# Tuning an antibody Fv against a Dps family protein

The target was a bacterial protein of the ferritin-like Dps family, whose members typically form hollow, iron-storing shells. The modelled binding site combined helical surface near the N-terminus with a later helix and its adjoining loops.

Target sequence: MKHIDLLQKYLANLSVLNIKLHNIHWNVVGNQFMEVHKFTEEIYDQLFENFDEVAELLKTKKVTPLSTMAEYLEIATIDEIKAKDFLVKESLEIIKMDLESMKELATEIRNTADEEGDFETVAMFEDYVADLSKNIWFVEAMLQ

Starting Fv: VH: QITLKESGPTLVKPTQTLTLTCTVSGFEEPVLSLHWIRQPPGKALEWLGVIVLEYLPQYNAAFMSRLTITKDNSKNQVVLTMNNMDPVDTATYYCARRPRGPKGLGYWGQGTLVTVSS VL: DIQMTQSPSSLSASVGDRVTITCKASQDIGGYLAWYQQKPGKAPKLLIYDADSRATGVPDRFSGSGYGTDFTFTISSLQPEDIATYFCQQSQEQSATFGQGTKLEIK

Predicted starting complex, target first:
């Protein structure tokens, strides 16, 4: 099932993005440090709850979620970044790009699940798309 | 050790369909993604596509109208199908895999030369 | 599509020379660039991934650097066994765009 494979890809992306947002949380520098520091924390807390929810959704469908970092890195489309001092604008641009990628994938999952009549997946990912849209709006406002 | 081996016909007539199989052998776990790359004689490497998991292919736009990549996890095989072959498609065809972690194609098959001629 | 432009297309150098090959991406790819060595009749061999990391078993004389759009591959002291064609490849996404290659010959 295509939407099951997409769920595994989303799970992998959540694992990589968790570490990436922590990297930015620790290493951002400059004016508005505290705002980016708090914003990244809010996002990675939301996405970590999603990480468990997506894995458990797979379990309810009798699918074993991919469960190792090596497996996640093989299929993830969110790129890791090396630690460095990140400027605030640079951080926000990275976050925006990744949230947009997650929203695109979440939308594809929602639509593919709808075609298959998997309405519990539809409901979950409609909520995720809404959350991602709100976070993208905040990032765009901060970039002005 | 993990090995990749391409198999299939070495001679194909113009307009025919090419089918190549990449067989993965070695250690315990199925390969999660596998790439197909070709190299016309004396020319650069051309990426054809990738299959991620079982149902997530991605194709080079230049080939996508005639290219299909499918995966059979029960046989640990990935199949390339390319329709409407032309003499310009004569090339060595490789399957390749990214190691888990590093972002580079660390494992390659030996390649198979496919000649397209009458 | 991300296009990779590699230069020079060929070069000759003496054993012990420092050799430099460059690769330019048509858009920002961060650090996601790989370098491959291909000897005649053989499959490519990964030398450098993530712009600057050596693959397992690759000698210290091979190195890479760069970020964004401009990348450099260096052989610090050319050896006779380094005769090959060298390719760069963007590795930012699952798609894998290759440079056109650099033929390296020993004088």
């Amino acid at each position: 099932m295509k939407h099951i494979d997409l769920l595994q890809k989303y799970l992998a992306n959540l694992s990589v993005l968790n570490i990436k947002l922590h990297n930015i949380h620790w290493n951002v520098v400059g004016n508005q440090f505290m705002e980016v520091h708090k914003f990244t924390e809010e996002i990675y807390d939301q996405l970590f709850e999603n990480f468990d929810e997506v894995a458990e959704l797979l379990k309810t469908k009798k699918v074993t979620p991919l469960s190792t970092m090596a497996e996640y890195l093989e299929i993830a489309t969110i790129d890791e970044i090396k630690a460095k001092d990140f400027l605030v604008k640079e951080s926000l641009e990275i976050i925006k790009m990744d949230l947009e990628s997650m929203k695109e994938l979440a939308t594809e999952i929602r639509n593919t699940a709808d075609e298959e009549g998997d309405f519990e997946t539809v409901a979950m990912f409609e909520d995720y798309v809404a959350d991602l849209s709100k976070n993208i709006w905040f990032v765009e406002a901060m970039l002005q | 050790q993990i090995t990749l081996k391409e198999s299939g016909p070495t001679l194909v007539k113009p307009t025919q369909t090419l089918t190549l199989t990449c067989t993965v052998s070695g250690f315990e776990e199925p390969v999660l993604s596998l790439h197909w790359i070709r190299q016309p004689p004396g020319k650069a490497l051309e990426w054809l596509g990738v299959i991620v998991l079982e149902y997530l292919p991605q194709y080079n736009a230049a080939f996508m109208s005639r290219l299909t990549i499918t995966k059979d996890n029960s046989k640990n095989q990935v199949v390339l199908t390319m329709n409407n072959m032309d003499p310009v498609d004569t090339a060595t065809y490789y399957c390749a895999r990214r190691p888990r972690g590093p972002k580079g194609l660390g494992y390659w098959g030996q390649g198979t030369l496919v000649t397209v001629s009458s | 599509d991300i296009q990779m432009t590699q230069s020079p297309s060929s070069l000759s150098a003496s054993v012990g020379d420092r050799v430099t090959i460059t690769c330019k991406a048509s858009q920002d790819i961060g650090g996601y660039l790989a370098w491959y060595q291909q000897k005649p009749g053989k499959a490519p061999k990964l030398l450098i991934y993530d712009a600057d990391s050596r693959a397992t078993g690759v000698p210290d004389r091979f190195s890479g650097s760069g970020y964004g759009t401009d990348f450099t591959f260096t052989i610090s002291s050319l050896q006779p066994e380094d005769i090959a064609t060298y390719f760069c490849q963007q590795s930012q996404e699952q798609s894998a765009t290759f440079g056109q290659g650099t033929k390296l010959e020993i004088k």

The prefixes H: and L: mark the antibody's heavy and light chains, and unprefixed residues belong to the target. Numbering is sequential along each chain, not by an antibody scheme. All structures and changes in binding came from computation, not experiment.

At the outset, CDR-H2 lay against the N-terminal helix around D5, CDR-H1 and CDR-H3 converged on E74, and the light chain met the loop from D79 to K82. Each step mutated the baseline, meaning the best design up to that point.

## Step 1: H:L32F + H:R97L + H:R100K

In CDR-H1, H:L32 rested against E71, E74 and I75 and made a backbone hydrogen bond to E74. In CDR-H3, H:R97 and H:R100 both formed salt bridges with E74, and H:R100 also touched A70. They became phenylalanine, leucine and lysine, respectively.

Computed binding went down, and the baseline was kept. H:F32 only grazed E74, H:L97 had no lasting contact, and H:K100 retained A70 alone. H:R98 gained a salt bridge to E74 and H:V31 reached L66, but CDR-H2 loosened at Q8 and K2. The lost packing and charge pairs probably outweighed the gains, though no single mutation could be blamed.

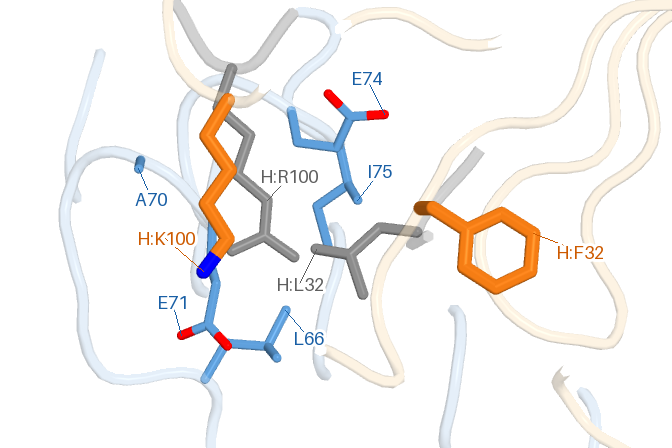
H:L32F and H:R100K, with old side chains in gray and new ones in orange, beside target residues L66, A70, E71, E74 and I75 in blue. Throughout, dashed lines are the polar contacts of just the one model drawn; only those that persist from model to model count as bonds in the text.

## Step 2: H:S33F + H:Y55N + L:D52I

H:S33 in CDR-H1 made a backbone hydrogen bond to E74. H:Y55 in CDR-H2 covered M1, K2 and D5, while L:D52 in CDR-L2 formed a salt bridge with K82.

Replacing all three was predicted to be very harmful, and the set was dropped. The antibody could not be placed reliably on the target, so its new contacts were unknown. Isoleucine cannot pair with lysine's charge, and phenylalanine may have crowded E74.

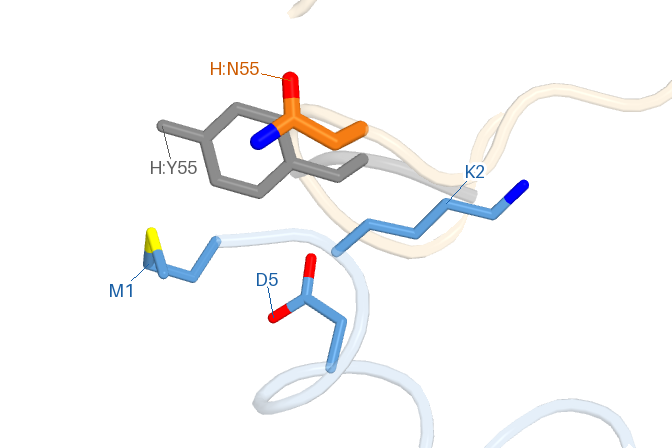
H:Y55N beside M1, K2 and D5, with the variant laid onto the baseline's pose.

## Step 3: H:Y55N

This time asparagine was introduced alone. The tyrosine it replaced lay across M1, K2 and D5, with a backbone hydrogen bond to D5.

The variant was inferior by the score and was set aside. H:N55 kept K2 and D5 and added a hydrogen bond to D5, but no longer reached M1. H:E54 lost its backbone bond to D5 and H:L56 left K2, although H:S33 gained packing against E74. The broad aromatic ring probably seated this loop better than a small amide could.

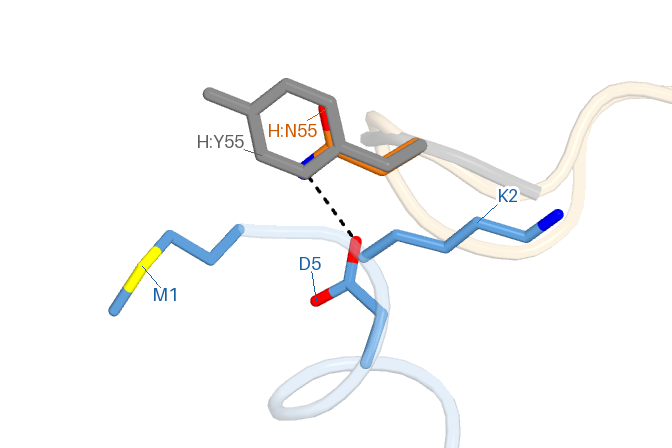
H:Y55N with target residues M1, K2 and D5.

## Step 4: H:G106V

H:G106, near the end of CDR-H3, had no persistent contact with the target. It was changed to valine.

Computed binding went up, and H:G106V entered the baseline. The valine did not engage the target either, yet CDR-L3 gained two hydrogen bonds: a backbone bond from L:E93 to D79, and one from L:Q94 to the backbone of E74. The effect appeared indirect, perhaps because valine stiffened CDR-H3 or adjusted how the two chains sat together.

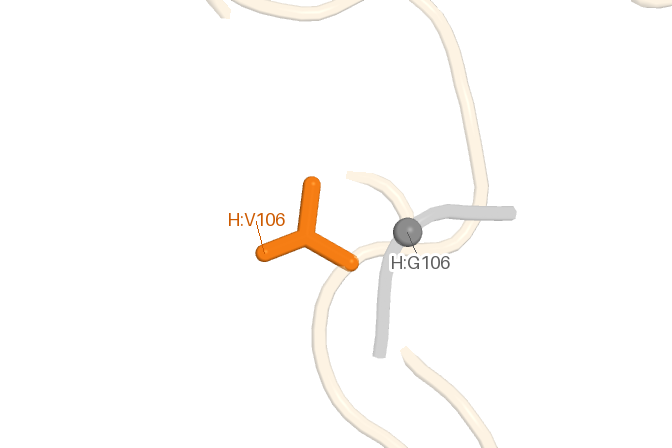
H:G106V, with no target residue near enough to be drawn.

## Step 5: L:Y32N + L:Q92Y + L:Q94H

L:Y32 in CDR-L1 leaned on D79 and E80 and hydrogen-bonded to the E80 backbone. In CDR-L3, L:Q92 brushed D79, and L:Q94 bonded to the backbones of E74 and A76.

Together the mutations were predicted to be roughly neutral, so the baseline stood. L:N32 hydrogen-bonded to D79, L:Y92 had no stable partner, and L:H94 lay against I75 and bonded to its backbone. L:E93 traded its D79 bond for contact with T77, and H:L56 lost K9. One set of largely polar contacts seemed to have replaced another of similar worth.

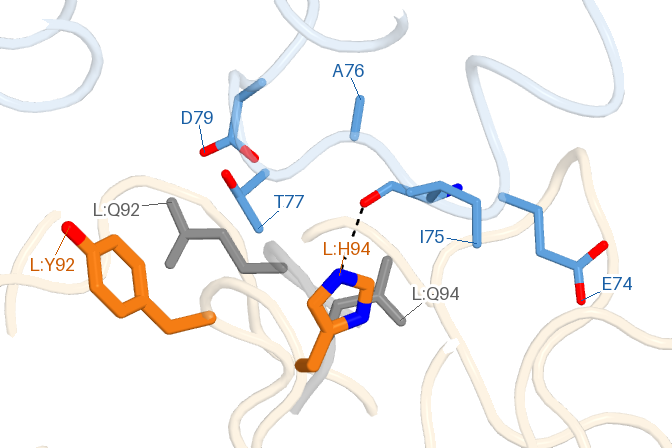
L:Q94H and L:Q92Y near E74, I75, A76, T77 and D79.

## Step 6: H:L53I

H:L53 in CDR-H2 nestled against D5, Q8 and I75, spanning both helical parts of the site. It became its isomer, isoleucine.

This mutation was expected to reduce affinity sharply and was rejected. No dependable binding pose emerged. Isoleucine is about as hydrophobic as leucine but branches closer to the backbone, which suggested that exact shape mattered here.

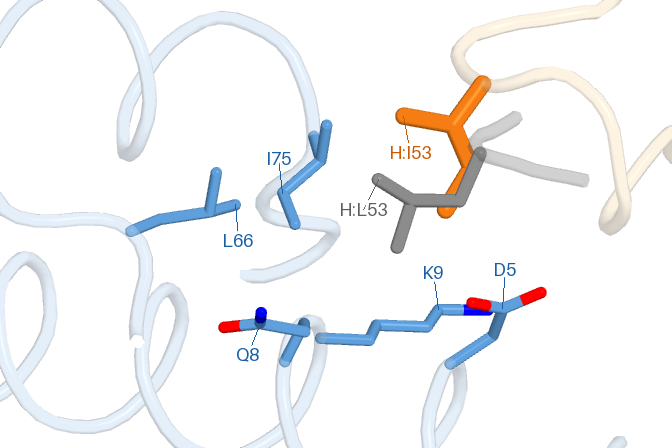
H:L53I among D5, Q8, K9, L66 and I75.

## Step 7: H:L53D + H:E54Q + H:R97H

These mutations altered the leucine that touched D5, Q8 and I75, its neighbour H:E54, which made a backbone hydrogen bond to D5, and H:R97, the salt-bridge partner of E74.

Computed binding fell steeply, leaving the baseline unchanged. The complex was too uncertain for contacts to be read. Plausibly, aspartate brought a repelling charge close to D5, while the shorter, mostly neutral histidine could not stand in for arginine.

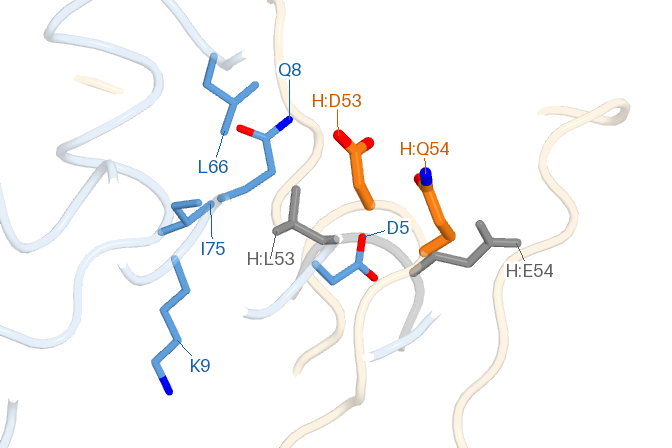
H:L53D and H:E54Q, superimposed on the baseline's pose, with D5, Q8, K9, L66 and I75.

## Step 8: H:L32N + H:V52E + H:E54K

In this baseline H:L32 touched L66, E71, E74 and I75. H:V52 in CDR-H2 also pressed on I75, and H:E54 held its backbone bond to D5.

By the score, the triple mutant was far inferior, and it was discarded. It had no trustworthy placement on the target. Putting polar side chains in place of two nonpolar neighbours of I75 probably disrupted a hydrophobic cluster, though the charge reversal may also have contributed.

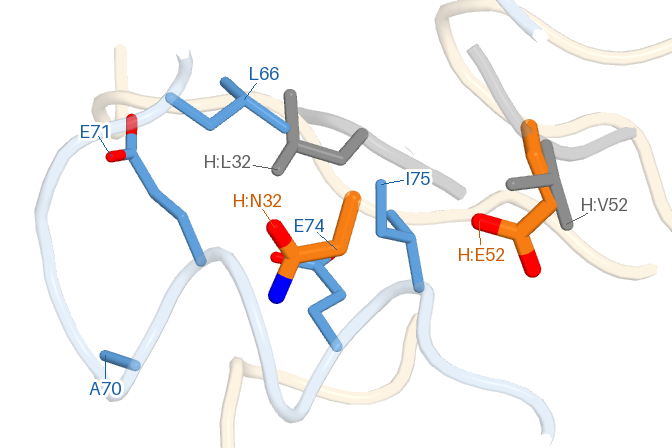
H:L32N and H:V52E, overlaid on the baseline's pose, with L66, A70, E71, E74 and I75.

## Step 9: H:L53Y

The leucine lying against D5, Q8 and I75 was next exchanged for tyrosine.

The prediction was a large loss of affinity, so leucine stayed. The variant's position on the target remained unresolved. The ring may have been too bulky, which, together with the isoleucine result, pointed to a space closely fitted to leucine.

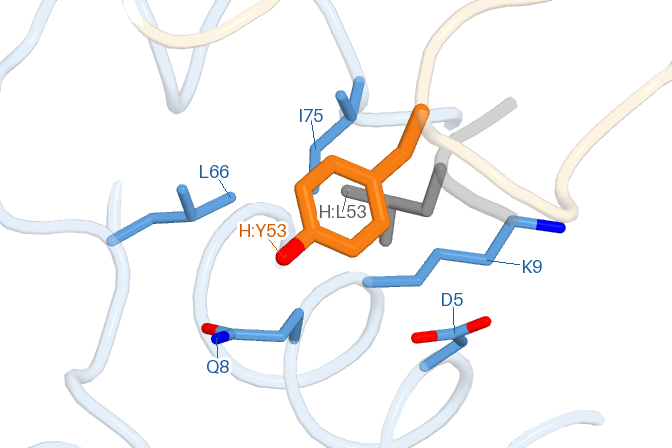
H:L53Y with D5, Q8, K9, L66 and I75.

## Step 10: H:V31I + L:Y32H + L:A96W

H:V31 in CDR-H1 only skimmed E74, and L:A96 in CDR-L3 had no regular target contact. L:Y32 lay against D79 and E80 and bonded to the E80 backbone.

The combination was predicted to be harmful and was not kept. Neither H:I31 nor L:W96 held on to the target, and L:H32 touched only D79. H:L32 lost L66 and its backbone bond to E74, and L:E93 lost its bond to D79. Added bulk may have shifted the loops without supplying new contacts.

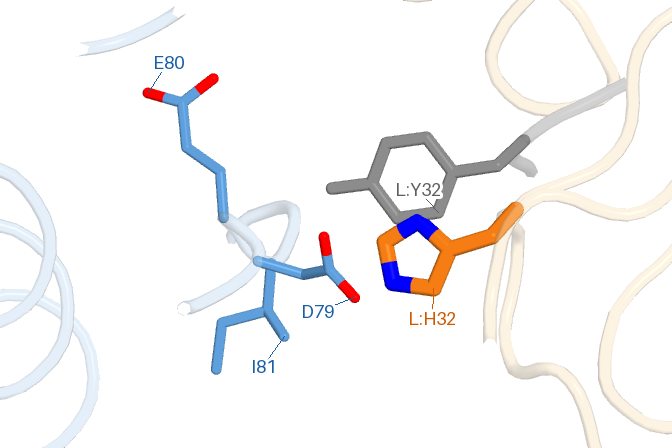
L:Y32H beside D79, E80 and I81.

## Step 11: H:L32K

Lysine replaced H:L32, which contacted L66, E71, E74 and I75 and made a backbone hydrogen bond to E74.

Computed binding dropped greatly, and the baseline was retained. No convincing pose was found. Although the nearby glutamates might seem to invite a positive charge, the leucine probably served to cover I75 and the nonpolar stems of those side chains, where burying a charge would be costly.

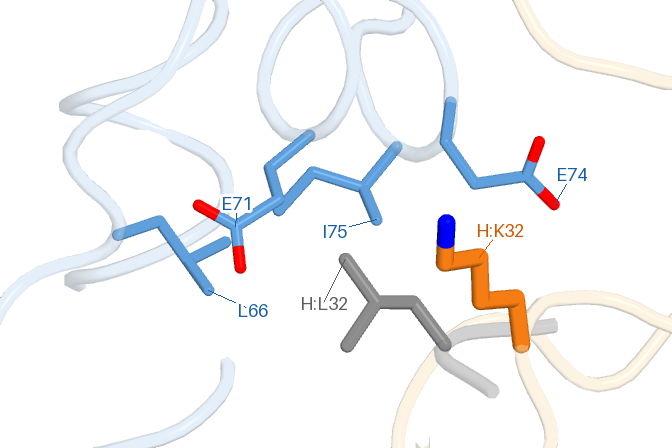
H:L32K near L66, E71, E74 and I75.

## Step 12: H:R100G

By now H:R100 in CDR-H3 rested only on A70, without its original salt bridge to E74. Mutation to glycine removed its side chain.

The change was expected to enhance affinity and joined H:G106V in the baseline. H:G100 made only glancing contact with A70, L73 and E74. H:L32 lost L66 and its backbone bond to E74, and L:E93 lost its bond to D79, so the contacts did not explain the gain. Glycine may have allowed a less strained loop conformation.

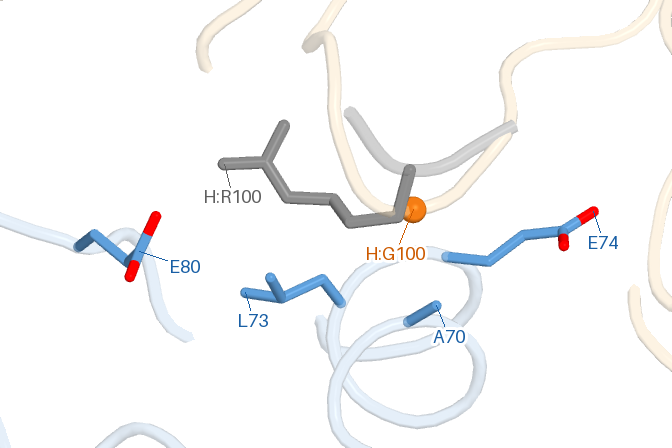
H:R100G with A70, L73, E74 and E80.

## Step 13: H:S33T + L:Y32H + L:E93Q

H:S33 sat against E74 and held it through backbone and side-chain hydrogen bonds. L:Y32 touched E80 and bonded to its backbone, while L:E93 had no consistent contact.

This set was predicted to be helpful, and all three mutations were carried forward. H:T33 preserved the serine's interactions. L:H32 touched D79 and bonded to the E80 backbone, and new backbone hydrogen bonds linked L:Q93 to D79 and L:D50 to K82. Removing a negative charge near D79 and E80 may have eased repulsion, but no mutation was tested alone. L:Y32H had also been part of the unfavorable set in step 10, so its own worth remained unclear.

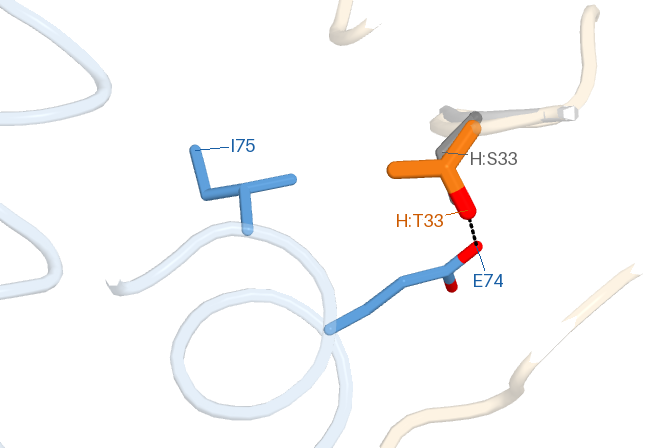
H:S33T beside E74 and I75.

## Step 14: H:G100T

H:G100, in light contact with A70, L73 and E74, was changed to threonine.

Computed binding declined, and glycine was kept. H:T100 found no steady hold on the target. Since glycine outscored both arginine and threonine, this position probably benefited from backbone freedom or simply from lacking a side chain.

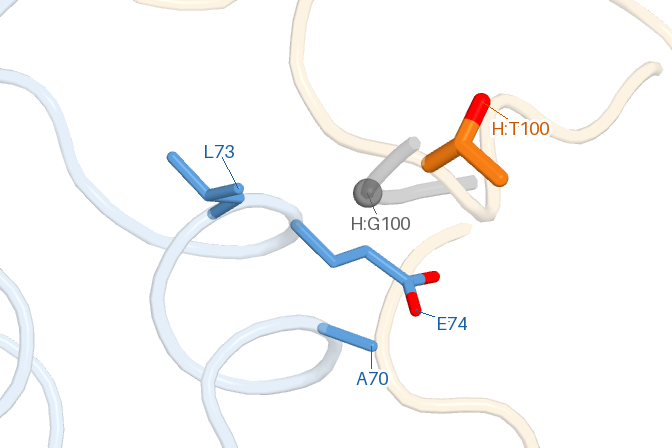
H:G100T near A70, L73 and E74.

## The resulting design

The best design carried H:S33T + H:R100G + H:G106V + L:Y32H + L:E93Q. It was far superior to the start by the score, and its interface was predicted with confidence.

Final Fv: VH: QITLKESGPTLVKPTQTLTLTCTVSGFEEPVLTLHWIRQPPGKALEWLGVIVLEYLPQYNAAFMSRLTITKDNSKNQVVLTMNNMDPVDTATYYCARRPGGPKGLVYWGQGTLVTVSS VL: DIQMTQSPSSLSASVGDRVTITCKASQDIGGHLAWYQQKPGKAPKLLIYDADSRATGVPDRFSGSGYGTDFTFTISSLQPEDIATYFCQQSQQQSATFGQGTKLEIK

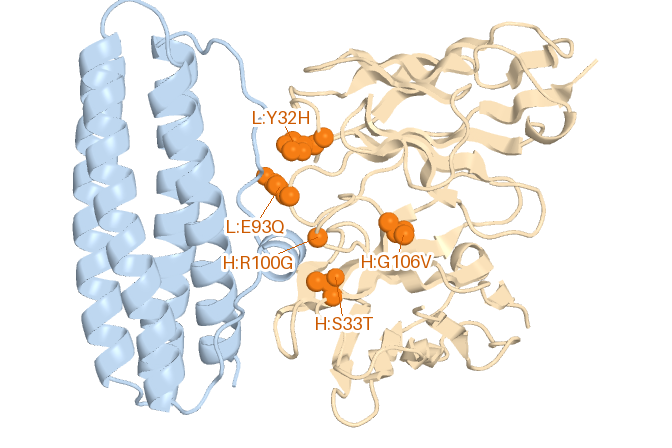
The final complex, with the target in pale blue, the binder in pale orange and side chains that differ from the start as orange spheres.

## What this target wants from a binder

The predictions favored aliphatic side chains around I75, supplied by H:L32, H:V52 and H:L53, and tyrosine at H:55 across M1, K2 and D5. They favored polar partners for E74: a salt bridge from H:R97 and hydrogen bonds from a small hydroxyl residue at H:33. Along the target's loop, the best model placed largely neutral polar residues, L:H32, L:Q92 and L:Q93, against D79 and paired L:D52 with K82. In CDR-H3, glycine at H:100 and valine at H:106 were preferred despite little or no direct contact.

The clearest things to avoid were reshaping H:L53, even to isoleucine, and putting lysine at H:32. Asparagine at H:55 and threonine at H:100 carried smaller predicted costs. Sets that removed the H:R97 or L:D52 salt bridge also fared poorly, although those losses were never isolated.